The site on LptA, a lipopolysaccharide export protein of Escherichia coli O157:H7, posed a problem of mixed chemistry. Nonpolar side chains on its strands lay beside charged groups and polar loops, so a binder had to cover greasy surface while giving nearby polar atoms partners or access to water.

Target sequence: VTGDTDQPIHIESDQQSLDMQGNVVTFTGNVIVTQGTIKINADKVVVTRPGGEQGKEVIDGYGKPATFYQMQDNGKPVEGHASQMHYELAKDFVVLTGNAYLQQVDSNIKGDKITYLVKEQKMQAFSDKGKRVTTVLVPSQLQDKNNKGQTPAQKKGN

The starting design, an 89-residue minibinder, met this surface mainly through two helices: GITVTLKIENLGTITAKAKAGGKELNITEYPKNIKEFLKKIDEIMKYVKKLVKEYEESPEDNSEFIEALKILYLQLFVADFKDQGLLNQ

Structure prediction before any mutation:
Amino acid sequence: VTGDTDQPIHIESDQQSLDMQGNVVTFTGNVIVTQGTIKINADKVVVTRPGGEQGKEVIDGYGKPATFYQMQDNGKPVEGHASQMHYELAKDFVVLTGNAYLQQVDSNIKGDKITYLVKEQKMQAFSDKGKRVTTVLVPSQLQDKNNKGQTPAQKKGN
Amino acid sequence: GITVTLKIENLGTITAKAKAGGKELNITEYPKNIKEFLKKIDEIMKYVKKLVKEYEESPEDNSEFIEALKILYLQLFVADFKDQGLLNQ
């Protein structure tokens, strides 16, 4: 929901380890990351502070699969899974990679890579060069969709 | 033994202690707001990291104190990271 990204970030796990010189903390075993209504479940979460710089942390989640959840302002949850999840605190979006799947009620997106804008609570689908993104829309959802023709994940035409 | 303490009281007092092997680090800070709190946590983390580097180059056996400092650093990292969301307002 609106305000999720302004909430404290909580990480629970069975074990934690530190690579001080690399600026990396690793959380292992039944890892749960929450921020407001945002919830990620993973087997392993790696938090990196690039260059030791505060506020620019990168969170990478791994699982078989890792799962994602957020409640939207419209009362409809967004749920997903992937082999990997990548979240940069400074950019307010999560990238799902590896058999990625994201679902809202009657709509879903599948592909190798999906970007979800956690602050805007919107799905953006991206394809690597030469790959396709599959989007399933229900007719009522299509009438509510914005920017359908603007997704960068659309397969490039001839 | 190794003793490590990090106490944070409503973002108004930071007490960071590490004691092991006859050596001790003891820091207390009184930040007045969330911005100052995060700044002080970052400064303490940088100082602890500097100390670890210095002790790892010592000819003396400092292994217990280095471990205590690393545990404190991890606790500071988690506290700092946990509170980052509060700055996005």

All structures and binding outcomes here were computed rather than measured, and they may be mistaken. Each candidate was made from, and compared with, the working design, the best one found up to that point.

## Candidate 1: positions 74 and 81

L74->M + F81->L gave a better predicted binder, which became the working design. On the binder's second helix, L74 had touched only LptA's V25, whereas the longer methionine also reached Q16, S17 and L18. Leucine at 81 kept the target's V47 and E57 but gave up I9, I11, I59 and L89. Methionine's reach may have outweighed that loss, though neither mutation was tried alone.

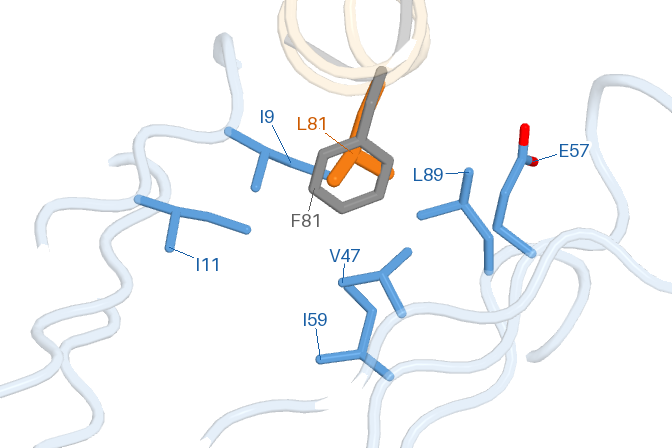
F81->L, with the old side chain gray, the new one orange, and target residues including I9, V47 and E57 blue. Throughout, dashed lines are the polar contacts of just the one model drawn; the description keeps to bonds found in a majority of the models.

## Candidate 2: positions 73 and 78

With Y73->T + V78->S, the modelled interface deteriorated sharply. These second-helix residues had covered nonpolar target surface, Y73 on L18 and M20, and V78 on F27. No reliable binding geometry emerged, plausibly because the smaller, polar replacements could not cover it.

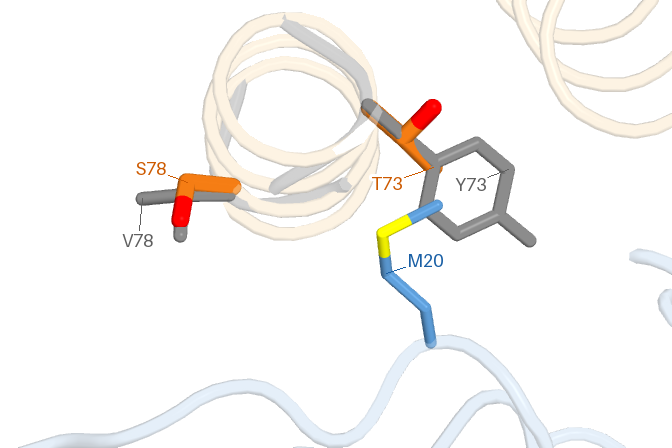
Y73->T + V78->S near target M20, with the old binder laid onto the new pose.

## Candidate 3: positions 52 and 77

V52->L + F77->T ranked far worse. V52, on the first helix, had met LptA's M20, while the F77 ring had lain across its V25, V47 and R49. The new complex was too uncertain to interpret, but losing the ring was a likely cost.

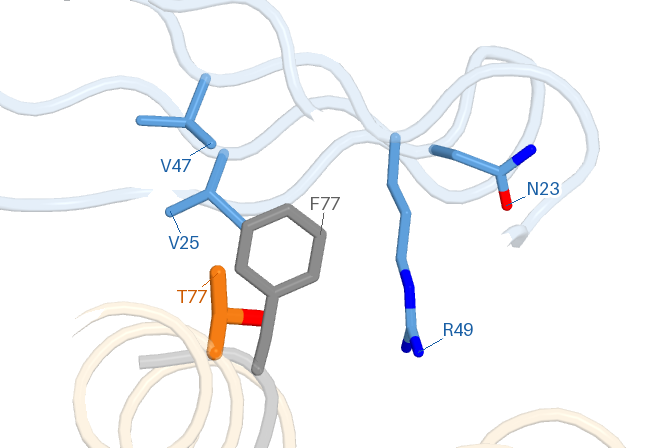
F77->T beside target N23, V25, V47 and R49.

## Candidate 4: positions 42 and 80

D42->E + D80->W was expected to reduce affinity greatly. The two aspartates, one on each helix, had both formed salt bridges with LptA's R49 and touched its Q54. Lengthening one and replacing the other with a bulky neutral ring probably disrupted this pairing, and the binder found no dependable placement.

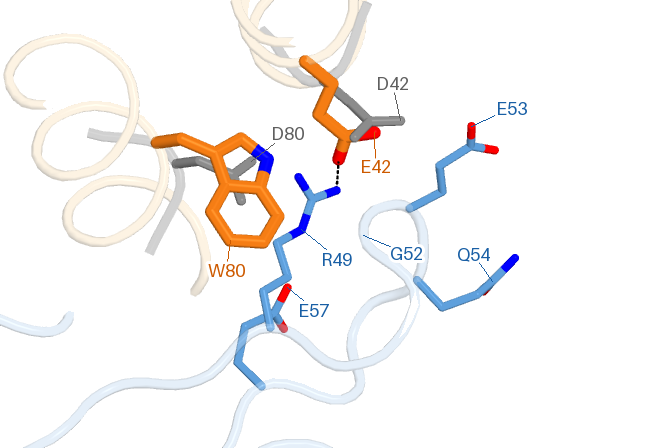
D42->E + D80->W around target R49, Q54 and E57.

## Candidate 5: positions 42 and 74

After D42->E + M74->Q, the modelled interaction became much weaker, with no trustworthy pose. Glutamate retained the charge but may have fitted LptA's R49 poorly. Glutamine roughly matched methionine's length but brought a polar amide to a position facing the target's nonpolar L18 and V25.

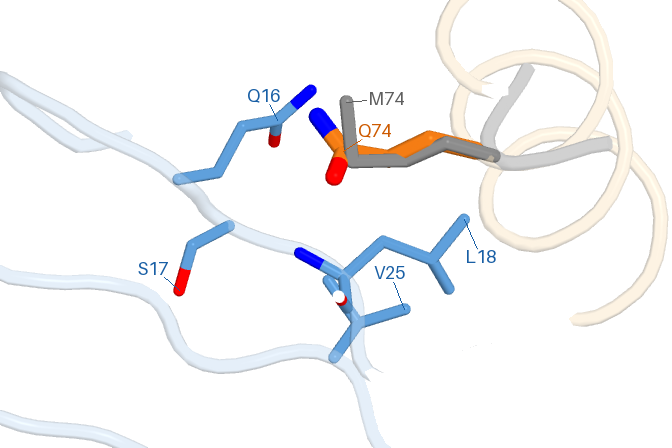
M74->Q beside target Q16, S17, L18 and V25.

## Candidate 6: positions 52 and 85

V52->L + G85->L made a far poorer predicted binder. V52 had rested on LptA's M20, and G85, late in the second helix, had only grazed its T5, D6, Q7 and Q35. Added bulk might have interfered at either site, but the pose was too doubtful to tell.

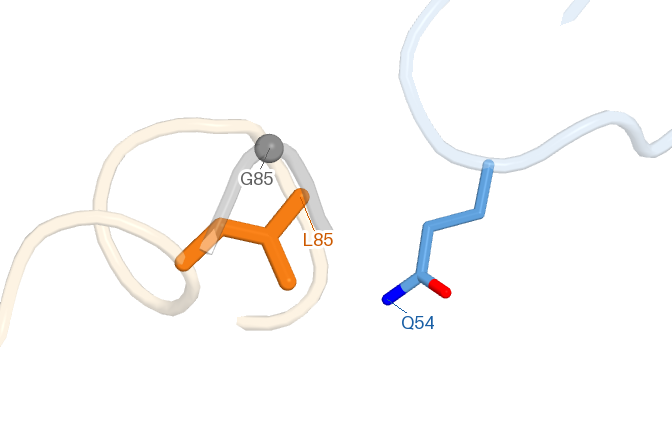
G85->L and target Q54, with the old binder overlaid on the new pose.

## Candidate 7: positions 45 and 85

M45->Y + G85->R ranked worse. On the first helix, tyrosine kept methionine's contact with LptA's R49 and added a hydrogen bond. R85 formed salt bridges with the target's D6 and D92 but approached its positive K119. Meanwhile the binder's D42 lost its salt bridge, and its L38 and K49 lost hydrogen bonds, which may have outweighed the gains.

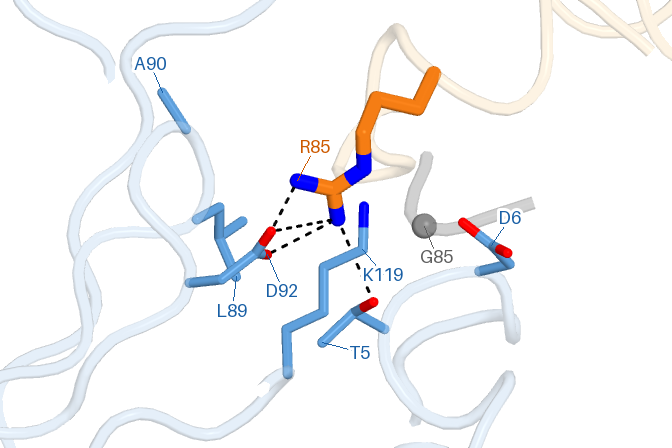
G85->R among target T5, D6, D92 and K119, with the old binder superposed on the new pose.

## Candidate 8: positions 77 and 85

F77->I + G85->N weakened the modelled interaction greatly and left the binder's placement unresolved. Isoleucine was still hydrophobic, but its branched shape may not have replaced a flat ring over LptA's V25, V47 and R49. The asparagine could also have contributed.

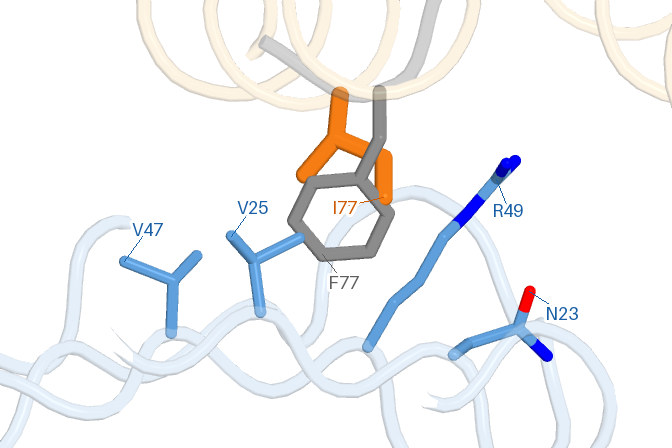
F77->I beside target N23, V25, V47 and R49.

## Candidate 9: positions 82 and 85

K82->Y + G85->Q left the ranking essentially unchanged and was not kept. In the second helix, K82 had made a backbone-to-backbone hydrogen bond with LptA's I9; tyrosine bonded to the target's I11 backbone instead. Q85 settled against I9, while the binder's L86 left the target's P8, apparently an even exchange.

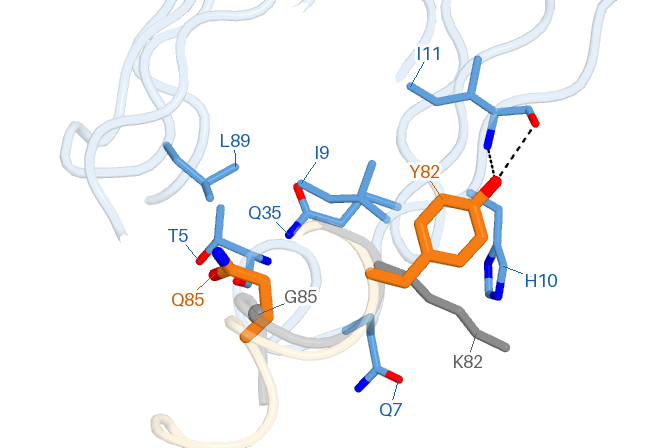
K82->Y + G85->Q near target I9, H10 and I11.

## Candidate 10: positions 59 and 74

P59->D + M74->A was expected to reduce affinity steeply, and no credible complex formed. Alanine was presumably too short to span LptA's Q16, S17, L18 and V25 as methionine had. P59 had no steady target contact, but replacing this loop proline might have loosened the binder.

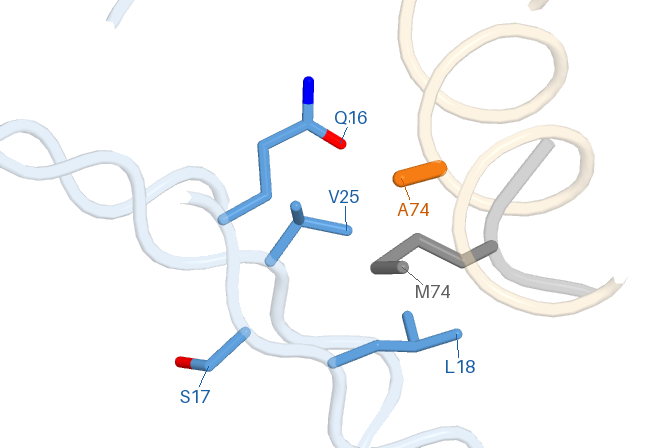
M74->A opposite target Q16, S17, L18 and V25.

## Candidate 11: positions 84 and 85

Q84->S + G85->S yielded a poorer predicted binder. Serine at 84 preserved glutamine's hydrogen bonds to LptA's E57 and G55 backbone but lost its L89, and S85 hardly reached the target. The binder's D42 also parted from the target's R49 and Q54, so some of the cost may have been indirect.

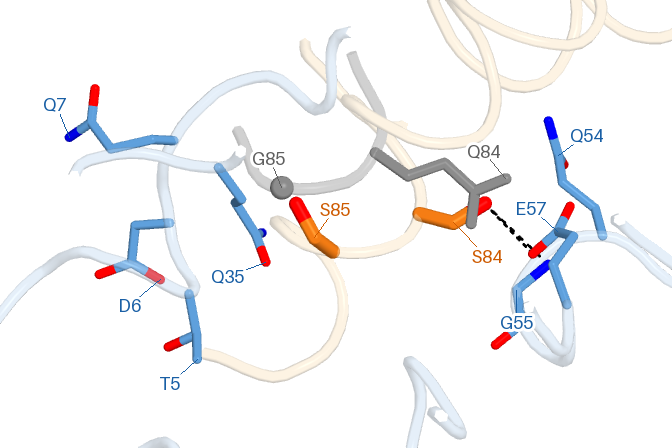
Q84->S + G85->S near target T5, Q7, G55 and E57.

## Candidate 12: positions 42 and 77

Under D42->W + F77->L, the modelled interface deteriorated severely, leaving no clear pose. LptA's R49 was deprived of both an acidic partner and a neighbouring aromatic ring, and either loss could have been responsible.

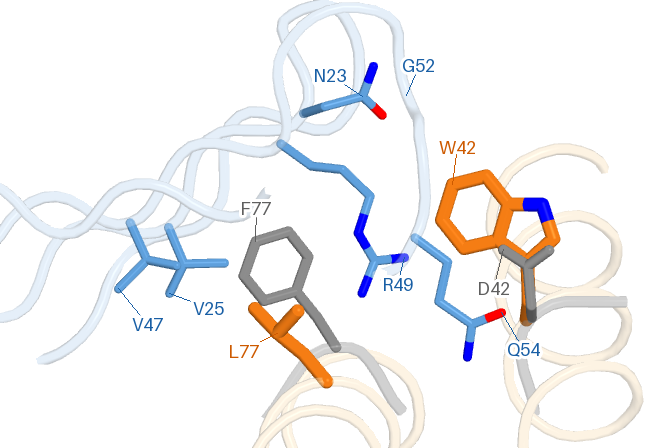
D42->W + F77->L around target V25, V47, R49 and Q54.

## Candidate 13: positions 84 and 85

Q84->L + G85->R ranked about level with the working design, which stayed in place. Leucine gave up glutamine's hydrogen bonds and leaned on LptA's Q54 and G55. Arginine paired with the target's D92 and bonded to its backbone at T5 and L89, perhaps compensating.

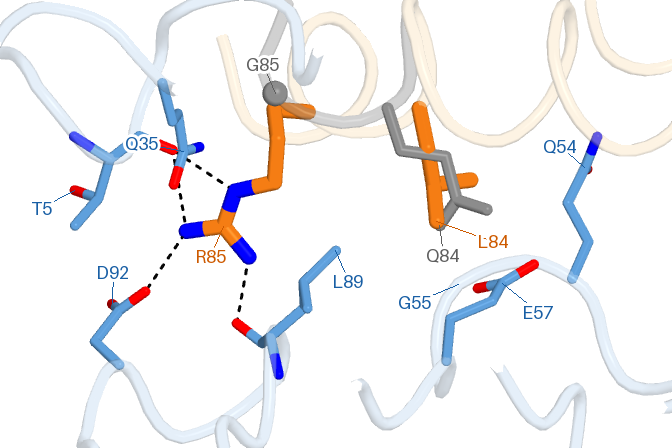
Q84->L + G85->R among target T5, Q54, G55, L89 and D92.

## Candidate 14: positions 75 and 82

Q75->E + K82->E was expected to enhance affinity and was carried forward. E82 kept the backbone hydrogen bond with LptA's I9 and rested on that residue instead of P8 and H10, while the binder's F77 gained the target's N23. Position 75, on the same helix, had no steady contact before or after. The added negative charge may have helped, although no new salt bridge appeared.

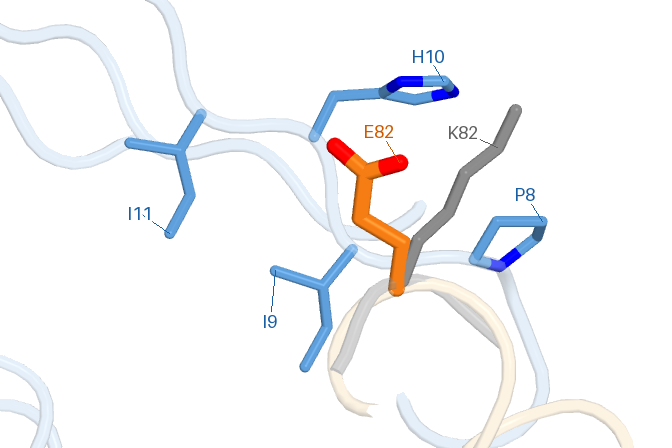
K82->E beside target P8, I9, H10 and I11.

## Candidate 15: positions 72 and 83

With L72->I + D83->N, the modelled interaction grew stronger, and both mutations entered the working design. Neither second-helix position touched LptA consistently, before or after, so the contacts did not explain the gain.

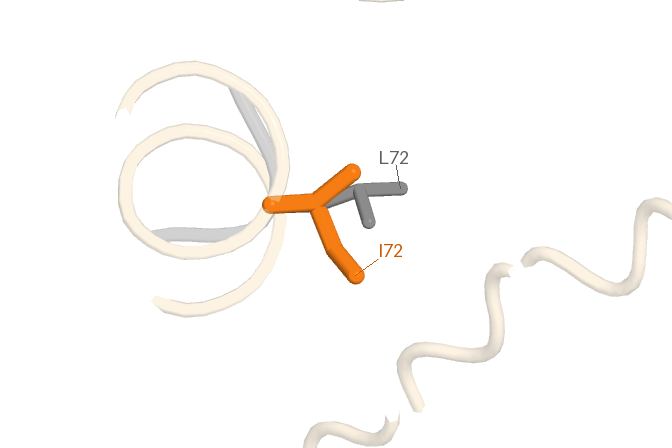
L72->I, with no target residue close enough to be drawn.

## Candidate 16: positions 70 and 73

K70->W + Y73->N ranked much worse. Both original second-helix residues had lain against LptA's L18 and M20. Tryptophan touched the target's L18 and G22, and asparagine merely brushed L18. The binder's K49 also lost its bond to the M20 backbone, and its D42 and M45 lost contacts with target R49. Uncovering M20 may have unsettled both helices.

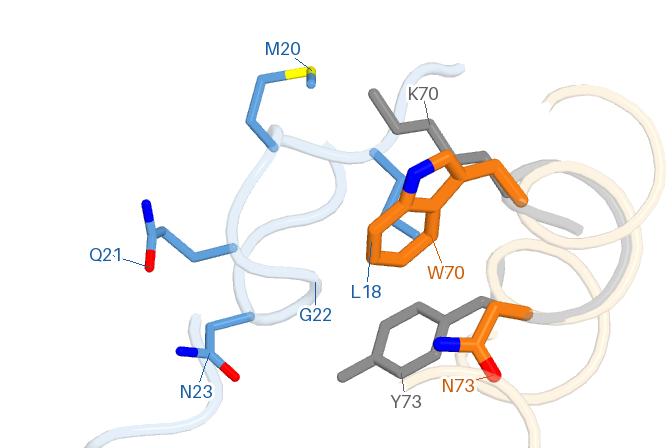
K70->W + Y73->N near target L18, M20 and G22.

## Candidate 17: positions 26 and 28

N26->L + T28->I produced a much poorer predicted binder. These positions lay on a binder strand and had no steady target contact in either form. Yet M74 lost LptA's Q16 and V25, and K70 lost its L18, while the first helix gained contacts around its Q54, suggesting an indirect shift in seating.

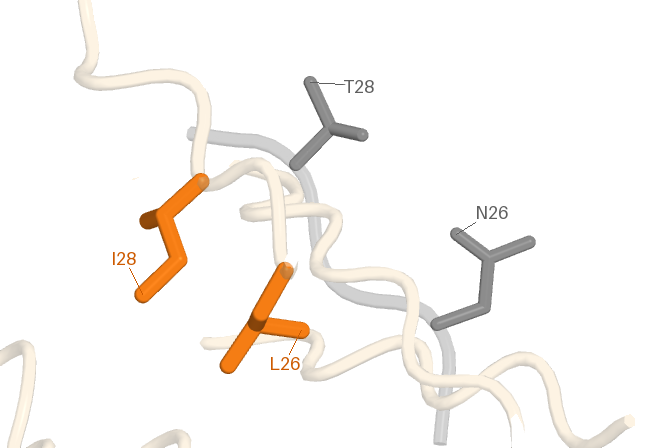
N26->L + T28->I, with the old binder laid onto the new pose and no target residue near enough to draw.

## Candidate 18: positions 39 and 72

K39->E + I72->L made no appreciable difference to predicted binding and was not adopted. K39, on the first helix, had only skimmed LptA's Q54, and glutamate made no lasting contact. Restoring leucine at 72, still out of contact, hinted that D83->N had mattered more in candidate 15, though K39->E could have masked an effect.

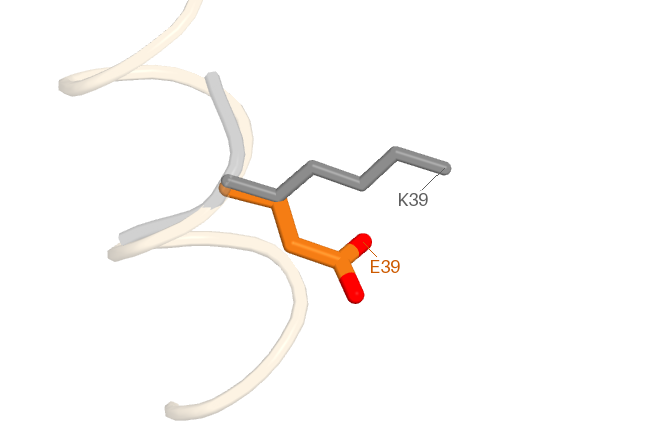
K39->E, with no target residue within drawing range.

## What the site favored

The best design was candidate 15: GITVTLKIENLGTITAKAKAGGKELNITEYPKNIKEFLKKIDEIMKYVKKLVKEYEESPEDNSEFIEALKIIYMELFVADLENQGLLNQ

It carried L72->I + L74->M + Q75->E + F81->L + K82->E + D83->N and ranked far better than the start, although its interface was predicted with only moderate confidence.

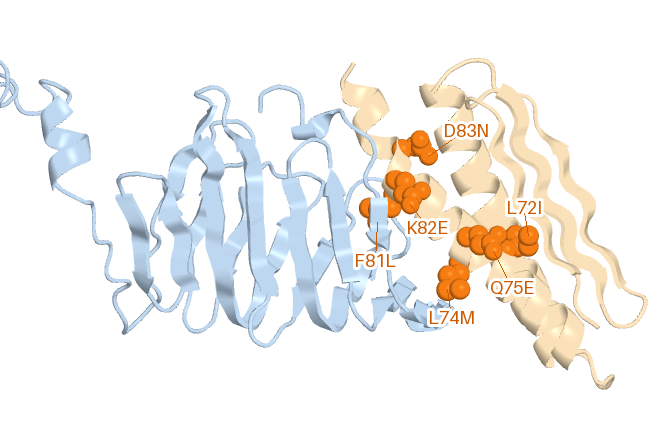
The final complex, with LptA pale blue, the binder pale orange and the side chains changed from the start as orange spheres.

The predictions favored a largely nonpolar face on the second helix: a long, flexible methionine at 74 across LptA's Q16 to L18 and V25, and aromatic rings at 73, over its L18 and M20, and at 77, over its V25, V47 and R49. The binder's V52, K70, V78 and L81 extended this cover. Around it, the preferred designs kept short acids at 42 and 80 for the target's R49, lysine at 49 for its N23 and M20 backbone, glutamine at 84 for its G55 and E57, and a backbone bond from 82 to its I9.

Because mutations came in pairs, these assignments remained inferences. The predictions argued against smaller or more polar residues on the nonpolar face, larger ones at 42 and 80, and hydrophobic replacements at binder positions 26 and 28. No candidate that replaced glycine at 85 ranked better, even when it gained salt bridges.